User: An aspartate at the end of a target helix meets a run of CDR3 residues in my starting nanobody. The target is a DUF397 domain-containing protein from Nocardia.

Target sequence: MSTSFFKSTFSGSDQTCVEVAHRTDTVLIRDSKYTGPVHEQPTVSVPASDWPAFLDLVLSLRSGKPGGAVEIALHPDGGATIVGEGAALVYNADEWDAFAKGVADGEFDRH

Starting binder: EVQLLESGGGEVQPGGSLRLSCAASGFTISYRNMSWYRQAPGKQREWVSIIRHDTPTKYAESVKGRFTISRDNAKNTLYLQMSSLRAEDTAVYYCARVRRFYDETSESSVSYWGQGTLVTVKP

Structure prediction before any mutation:
């Protein structure tokens, strides 16, 4: 099994970012800013069945829950926090903007 | 799973009207750019119209004033109202979801296609 994280093409090569990996039944989200041991890196797990609603929520520009324990909380300054079971991933405005642009272009769709 | 399912095609006399529908599932249509394309027999597929999530609609010159693209967000459905139909409008019509940050009238911007619905304008 290989878990391959990728980021929005709108993120610069040196820009910290939202990273996403597709698995069979889940989508994993993590933060490229993490510098600790890889095995301990916080991840948020979104069931594959909730992923379309998650993406719609990103594009809606609203805070909310896409269908489970996962939540997106928008910050007044344009950043966001993704809250999951046992992890919270905090993104600044530039990171979130790049992610949202990738979502709008279908870069994070499951195939 | 993203799916686009067209309906409403059929035979019509010149000068007649048809309304095409495209039922979308797997995403919310109002957050995306959506287009209609068509392919006449023996010809390459061509762009017809686009409705964007927050900018004005656009039309190919050949259909301006005769076709209207719209959507019903409550039904998650895209429409193409066709009027004053001509023989050259005979084609398979395709619903498409289009990338936002790309050339919006190019097929290369399309991320998902429907299966198509046939419109035949009889002479």
């Amino acid at each position: 099994m290989s878990t391959s994280f990728f980021k929005s093409t709108f993120s610069g090569s040196d820009q910290t970012c939202v990273e996403v990996a597709h698995r069979t039944d889940t989508v994993l989200i993590r933060d490229s800013k993490y510098t600790g041991p890889v095995h301990e890196q916080p991840t948020v797990s979104v069931p594959a069945s909730d992923w379309p609603a998650f993406l719609d929520l990103v594009l809606s520009l609203r805070s909310g829950k896409p269908g489970g324990a996962v939540e997106i909380a928008l910050h007044p300054d344009g950043g966001a926090t993704i809250v999951g079971e046992g992890a919270a991933l905090v993104y600044n405005a530039d990171e979130w903007d790049a992610f949202a642009k990738g979502v709008a272009d279908g870069e994070f769709d499951r195939h | 799973e993203v799916q686009l399912l067209e309906s409403g095609g059929g035979e019509v006399q010149p000068g007649g009207s048809l309304r095409l529908s495209c039922a979308a599932s797997g995403f919310t249509i109002s957050y995306r750019n959506m287009s209609w394309y068509r392919q006449a027999p023996g010809k390459q597929r061509e762009w017809v119209s686009i409705i964007r999530h927050d900018t004005p609609t656009k039309y190919a010159e050949s259909v301006k004033g005769r076709f209207t693209i719209s959507r019903d967000n409550a039904k998650n459905t895209l429409y193409l109202q066709m009027s004053s139909l001509r023989a050259e409008d005979t084609a398979v019509y395709y619903c498409a979801r289009v990338r936002r940050f790309y050339d919006e009238t190019s097929e290369s911007s399309v991320s998902y296609w429907g299966q198509g619905t046939l419109v035949t304008v009889k002479p």

How do the two fit together?

Expert: That aspartate is the target's D105. The binder's CDR3 surrounds it and reaches target loop residues F10, D109 and H111, while CDR1 lies along a helix bearing the target's D56, L59 and S60. Numbering is sequential along each chain. All structures and binding outcomes here are computed, not measured.

User: How does binding shift, if at all, with T to K at position 28 of the binder?

Expert: It shifts sharply downward in the prediction. T28, in CDR1, hydrogen bonds to the target's D56 through both backbone and side chain. Lysine might seem a natural partner for aspartate, but this variant has no reliable pose. A short hydroxyl side chain probably fits where a long, charged one cannot.

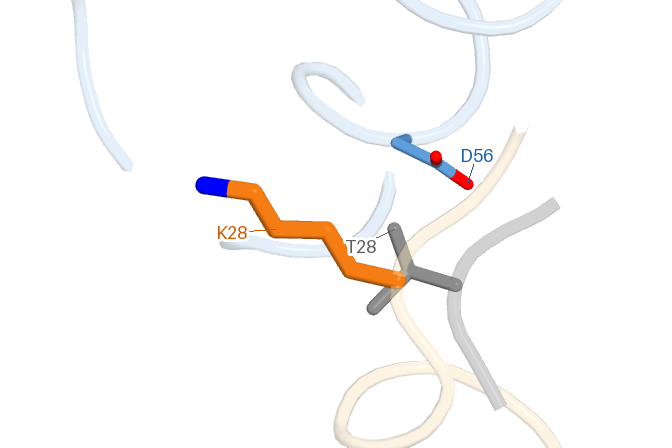
T to K at position 28 beside the target's D56, with the old side chain gray, the new one orange and target residues blue. Each close-up shows one of several predicted models, with close polar atoms joined by dashes; the text follows the consensus of the predictions, so the two can differ.

User: Can I order Y to R at position 112 without worrying about losing binding?

Expert: No, predicted binding drops steeply. Y112, in CDR3, hydrogen bonds to the target's D109 and rests against its H111. With arginine, the binder's placement becomes uncertain, which suggests that positive charge cannot replace the ring and its hydroxyl.

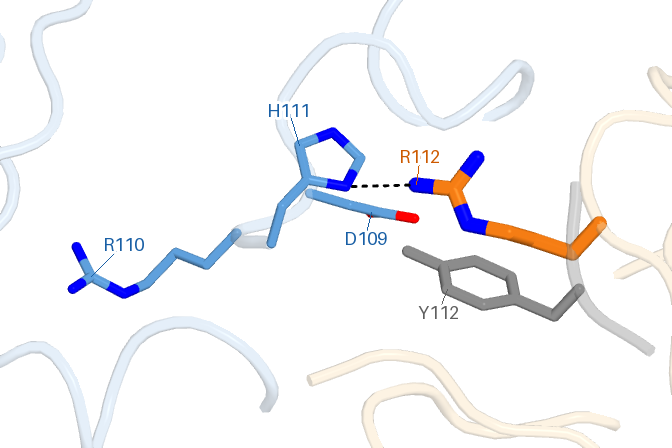
Y to R at position 112, with the target's D109, R110 and H111.

User: Tell me whether R to F at position 99 affects binding.

Expert: It seems to: computed binding weakens greatly. R99, in CDR3, lies against the target's D105, and the phenylalanine variant finds no convincing fit. A nonpolar ring is probably a poor neighbor for that carboxylate.

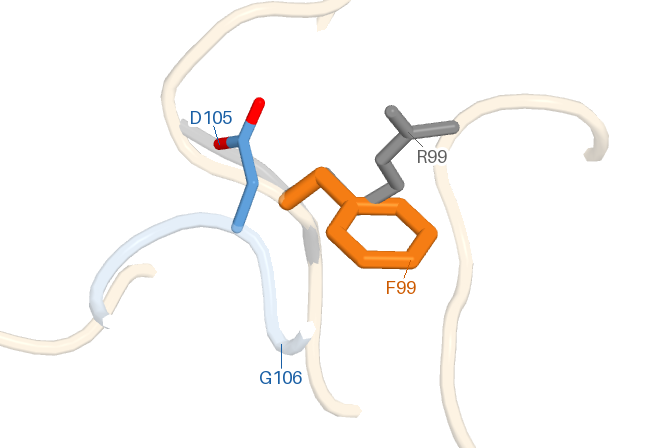
R to F at position 99, laid onto the earlier design's pose, with the target's D105 and G106.

User: Which way does binding move, if at all, with F to E at position 101?

Expert: It is predicted to move far downward. The binder's F101, in CDR3, touches the target's F10, K101 and D105, and its backbone hydrogen bonds to D105. Glutamate yields no dependable pose, plausibly because it removes the aromatic surface and brings negative charge close to an aspartate.

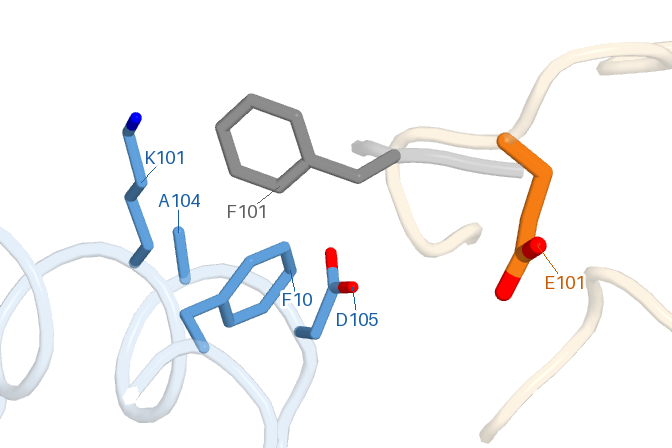
F to E at position 101, overlaid on the earlier pose, with the target's F10, K101, A104 and D105.

User: Can I use R to K at position 97 and keep binding?

Expert: No, expect a large drop. R97, in CDR3, forms a salt bridge with the target's D109. Lysine keeps the charge, yet the binder cannot be placed with confidence. The bridge may depend on arginine's longer reach and its flat guanidinium group, which can engage both carboxylate oxygens.

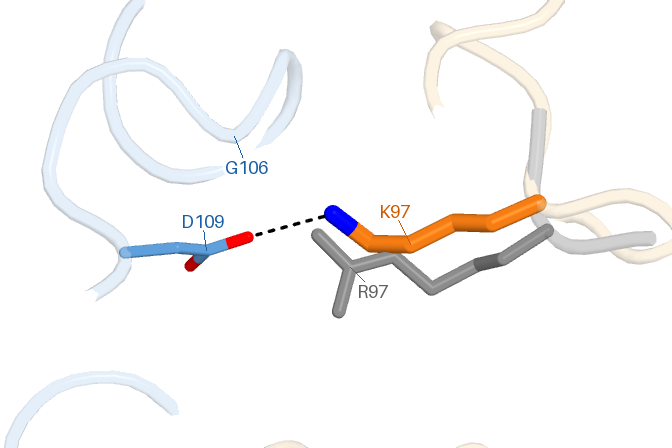
R to K at position 97, with the target's G106 and D109.

User: Does Y to I at position 31 affect binding?

Expert: It appears to: modelled binding is much weaker. Y31, in CDR1, lies across the target's D56, L59 and S60. Isoleucine's particular shape may sit badly against this helix, but without a trustworthy pose that remains a guess.

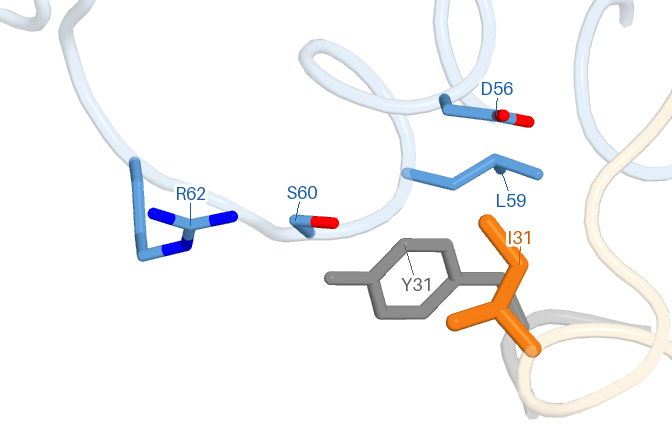
Y to I at position 31, with the target's D56, L59, S60 and R62.

User: How does binding shift with F to R at position 101?

Expert: Steeply downward, by prediction, and no clear pose emerges. Arginine could in principle pair with the target's D105, but it fares poorly, as glutamate does. Losing with either charge points to the value of the ring's packing against the target's F10 and K101.

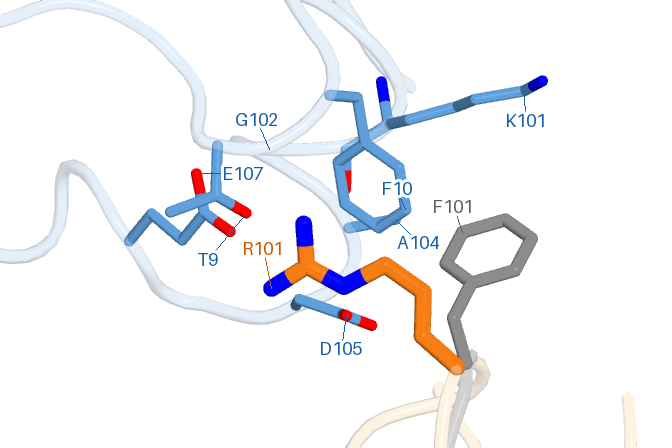
F to R at position 101, placed on the earlier pose, with the target's T9, F10, K101, G102, A104, D105 and E107.

User: Is R to Q at position 99 safe to order?

Expert: No, binding is expected to drop, though less than with phenylalanine. Arginine's contact with the target's D105 again gives way to an uncertain pose. The order suggests that this acidic spot prefers a positive side chain to a neutral polar one, and either to a nonpolar ring.

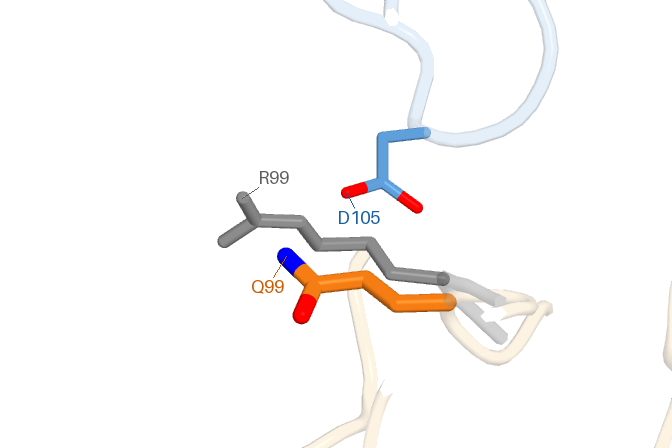
R to Q at position 99, with the target's D105.

User: Tell me whether F to W at position 101 changes binding.

Expert: It seems to: predicted binding weakens, though less than with either charged residue. Tryptophan may retain some aromatic packing while being too bulky for the space beside the target's F10 and K101. Its pose is too doubtful to confirm this.

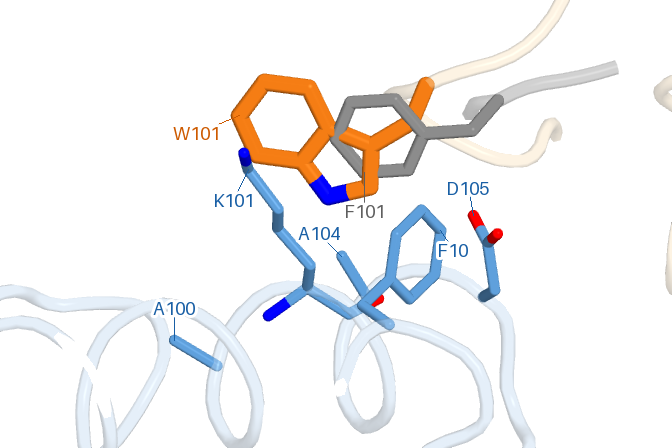
F to W at position 101, with the target's F10, A100, K101, A104 and D105.

User: What shift, if any, comes with Y to M at position 112?

Expert: A large downward one is predicted, with no settled pose. Methionine has neither a hydroxyl for the target's D109 nor a ring for its H111. Together with the arginine result, this suggests a need for tyrosine's combination, though neither variant separates the two features. The starting design is still the running best.

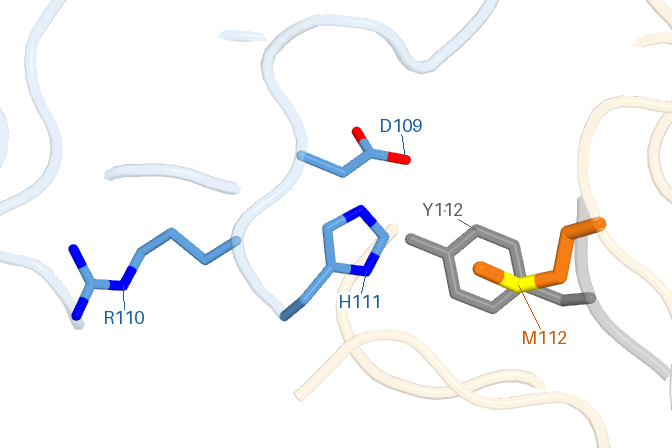
Y to M at position 112, with the target's D109, R110 and H111.

User: Can I order Y to V at position 31 without losing binding?

Expert: Yes, predicted binding improves, and this becomes the running best. V31 keeps tyrosine's contacts with the target's L59 and S60 but leaves D56, against which the binder's T28 now packs. A compact side chain may let CDR1 settle better on the helix. Isoleucine is only a carbon larger, so the fit may be tight, though the contacts don't explain so wide a gap.

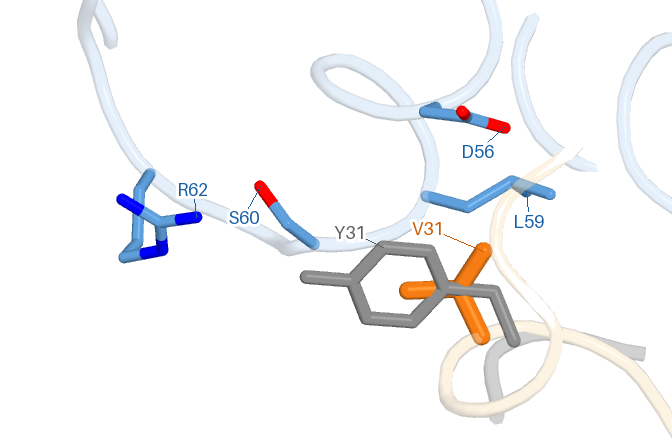
Y to V at position 31, with the target's D56, L59, S60 and R62.

User: With V31 kept, does S to N at position 111 affect binding?

Expert: It seems to: computed binding improves greatly. The binder's S111, in CDR3, has no lasting contact with the target, whereas N111 hydrogen bonds to the backbone of the target's D105. The longer amide side chain probably spans a gap that serine cannot. N111 joins V31 in the running best.

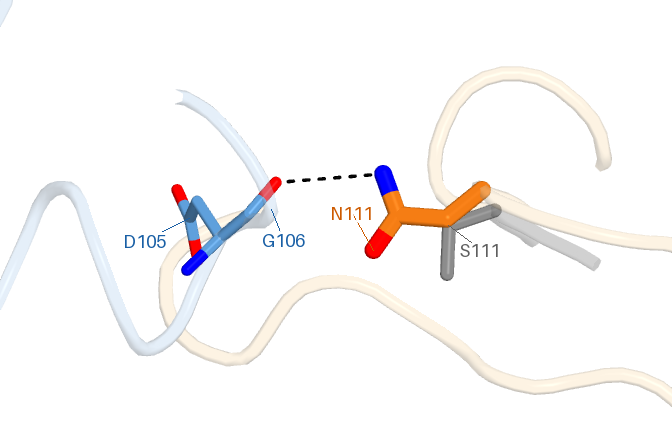
S to N at position 111, with the target's D105 and G106.

User: How does binding shift from there with R to S at position 100?

Expert: It shifts far downward in the model. Serine preserves this CDR3 position's backbone hydrogen bond to the target's D105 but loses arginine's packing against the target's A104. The binder's Y112 also stops packing against the target's D109. Arginine's long side chain probably supplies contact surface and helps steady the loop.

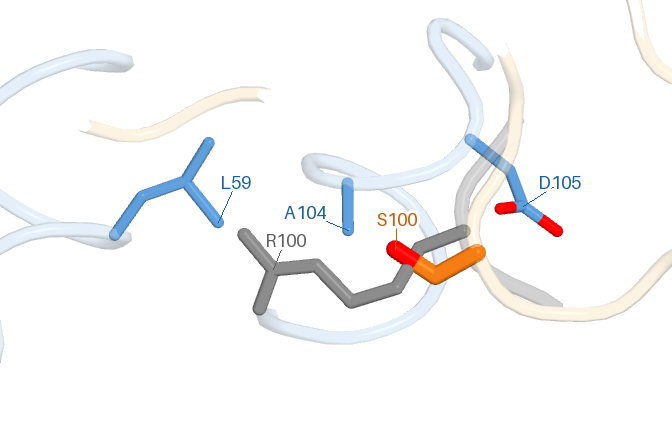
R to S at position 100, with the target's L59, A104 and D105.

User: Can I make E to D at position 104 without a cost in binding?

Expert: No, predicted binding falls, so the binder keeps E104. Neither residue makes a consistent target contact from this part of CDR3, so the contacts leave the loss unexplained.

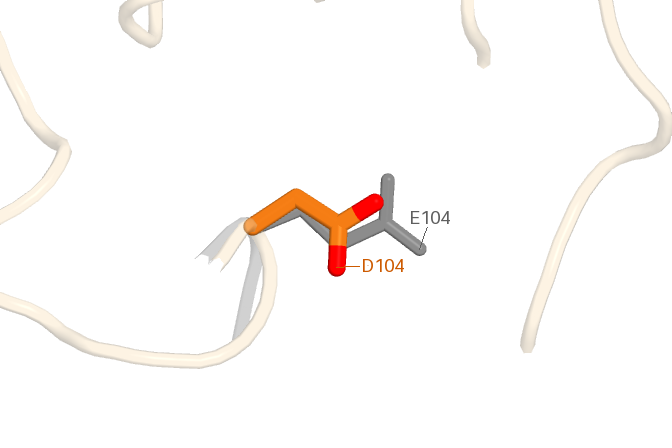
E to D at position 104, with no target residue close enough to draw.

User: Tell me whether G to S at position 26 affects binding.

Expert: It doesn't appear to: the prediction is about the same. Glycine and serine both just graze the target's P52 from the edge of CDR1, so the added hydroxyl seems to have little to do. The running best keeps G26.

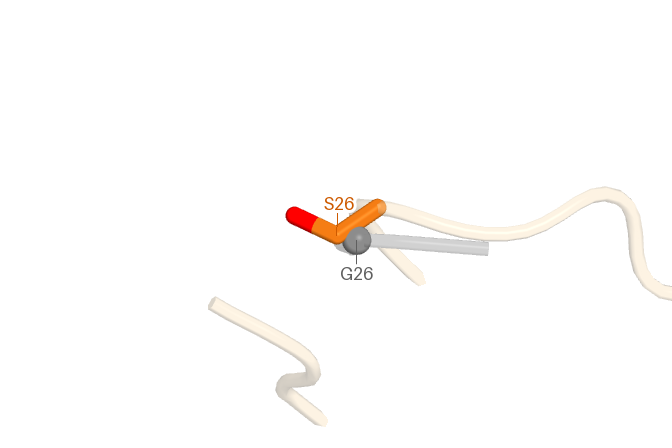
G to S at position 26, with no target residue near enough to show.

User: How does binding shift, if at all, with P to S at position 56?

Expert: It shifts upward in the prediction, and the edit is carried forward. This CDR2 position has no stable target contact before or after. Replacing proline frees the backbone and might let the loop relax, but the contacts offer no explanation.

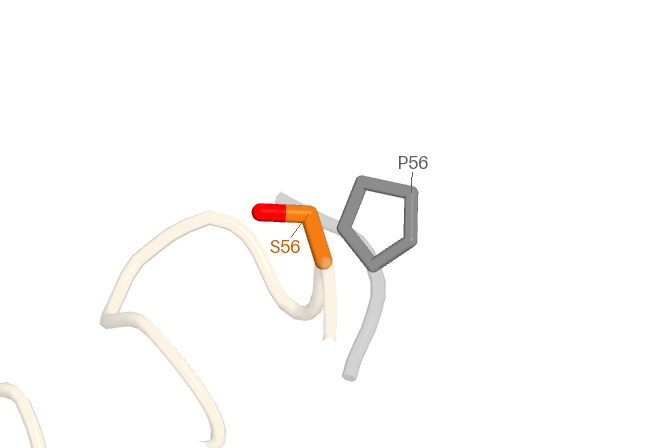
P to S at position 56, with no target residue within drawing range.

User: Which design ranks highest overall?

Expert: The one combining Y to V at position 31, S to N at position 111 and P to S at position 56. It is predicted to bind far better than the start, with a confidently modelled interface.

Its sequence: EVQLLESGGGEVQPGGSLRLSCAASGFTISVRNMSWYRQAPGKQREWVSIIRHDTSTKYAESVKGRFTISRDNAKNTLYLQMSSLRAEDTAVYYCARVRRFYDETSESSVNYWGQGTLVTVKP

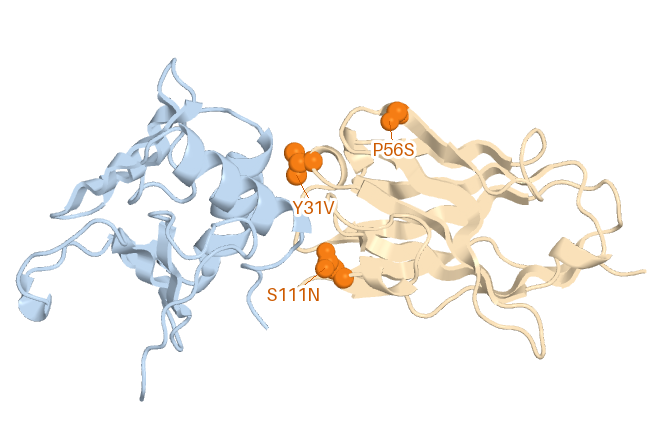
The whole final complex, with the target pale blue, the binder pale orange and the side chains that differ from the start as orange spheres.

User: What does this target want from a binder?

Expert: The predictions favor a CDR3 fitted around the target's D105 and D109. Near D105, that means binder R99 against the aspartate, R100 reaching the target's A104, F101 against the target's F10, K101 and A104, and N111 bonding to the target backbone. At D109, it means a salt bridge from binder R97 and a hydrogen bond from Y112, which also leans on the target's H111.

In CDR1, they favor T28 bonding to the target's D56 and a compact V31 on its L59. The binder's R32 links the target's L59, V103, A104 and D109 in the final model, though no variant tests it. Away from the interface, they prefer serine at binder position 56 and glutamate at 104.

They disfavor lysine at binder position 28, isoleucine at 31, neutral replacements at 99, a short side chain at 100, charge or extra bulk at 101, and losing the tyrosine at 112. Although the site is acidic, positive charge alone does not secure predicted binding: even lysine in place of R97 carries a heavy cost.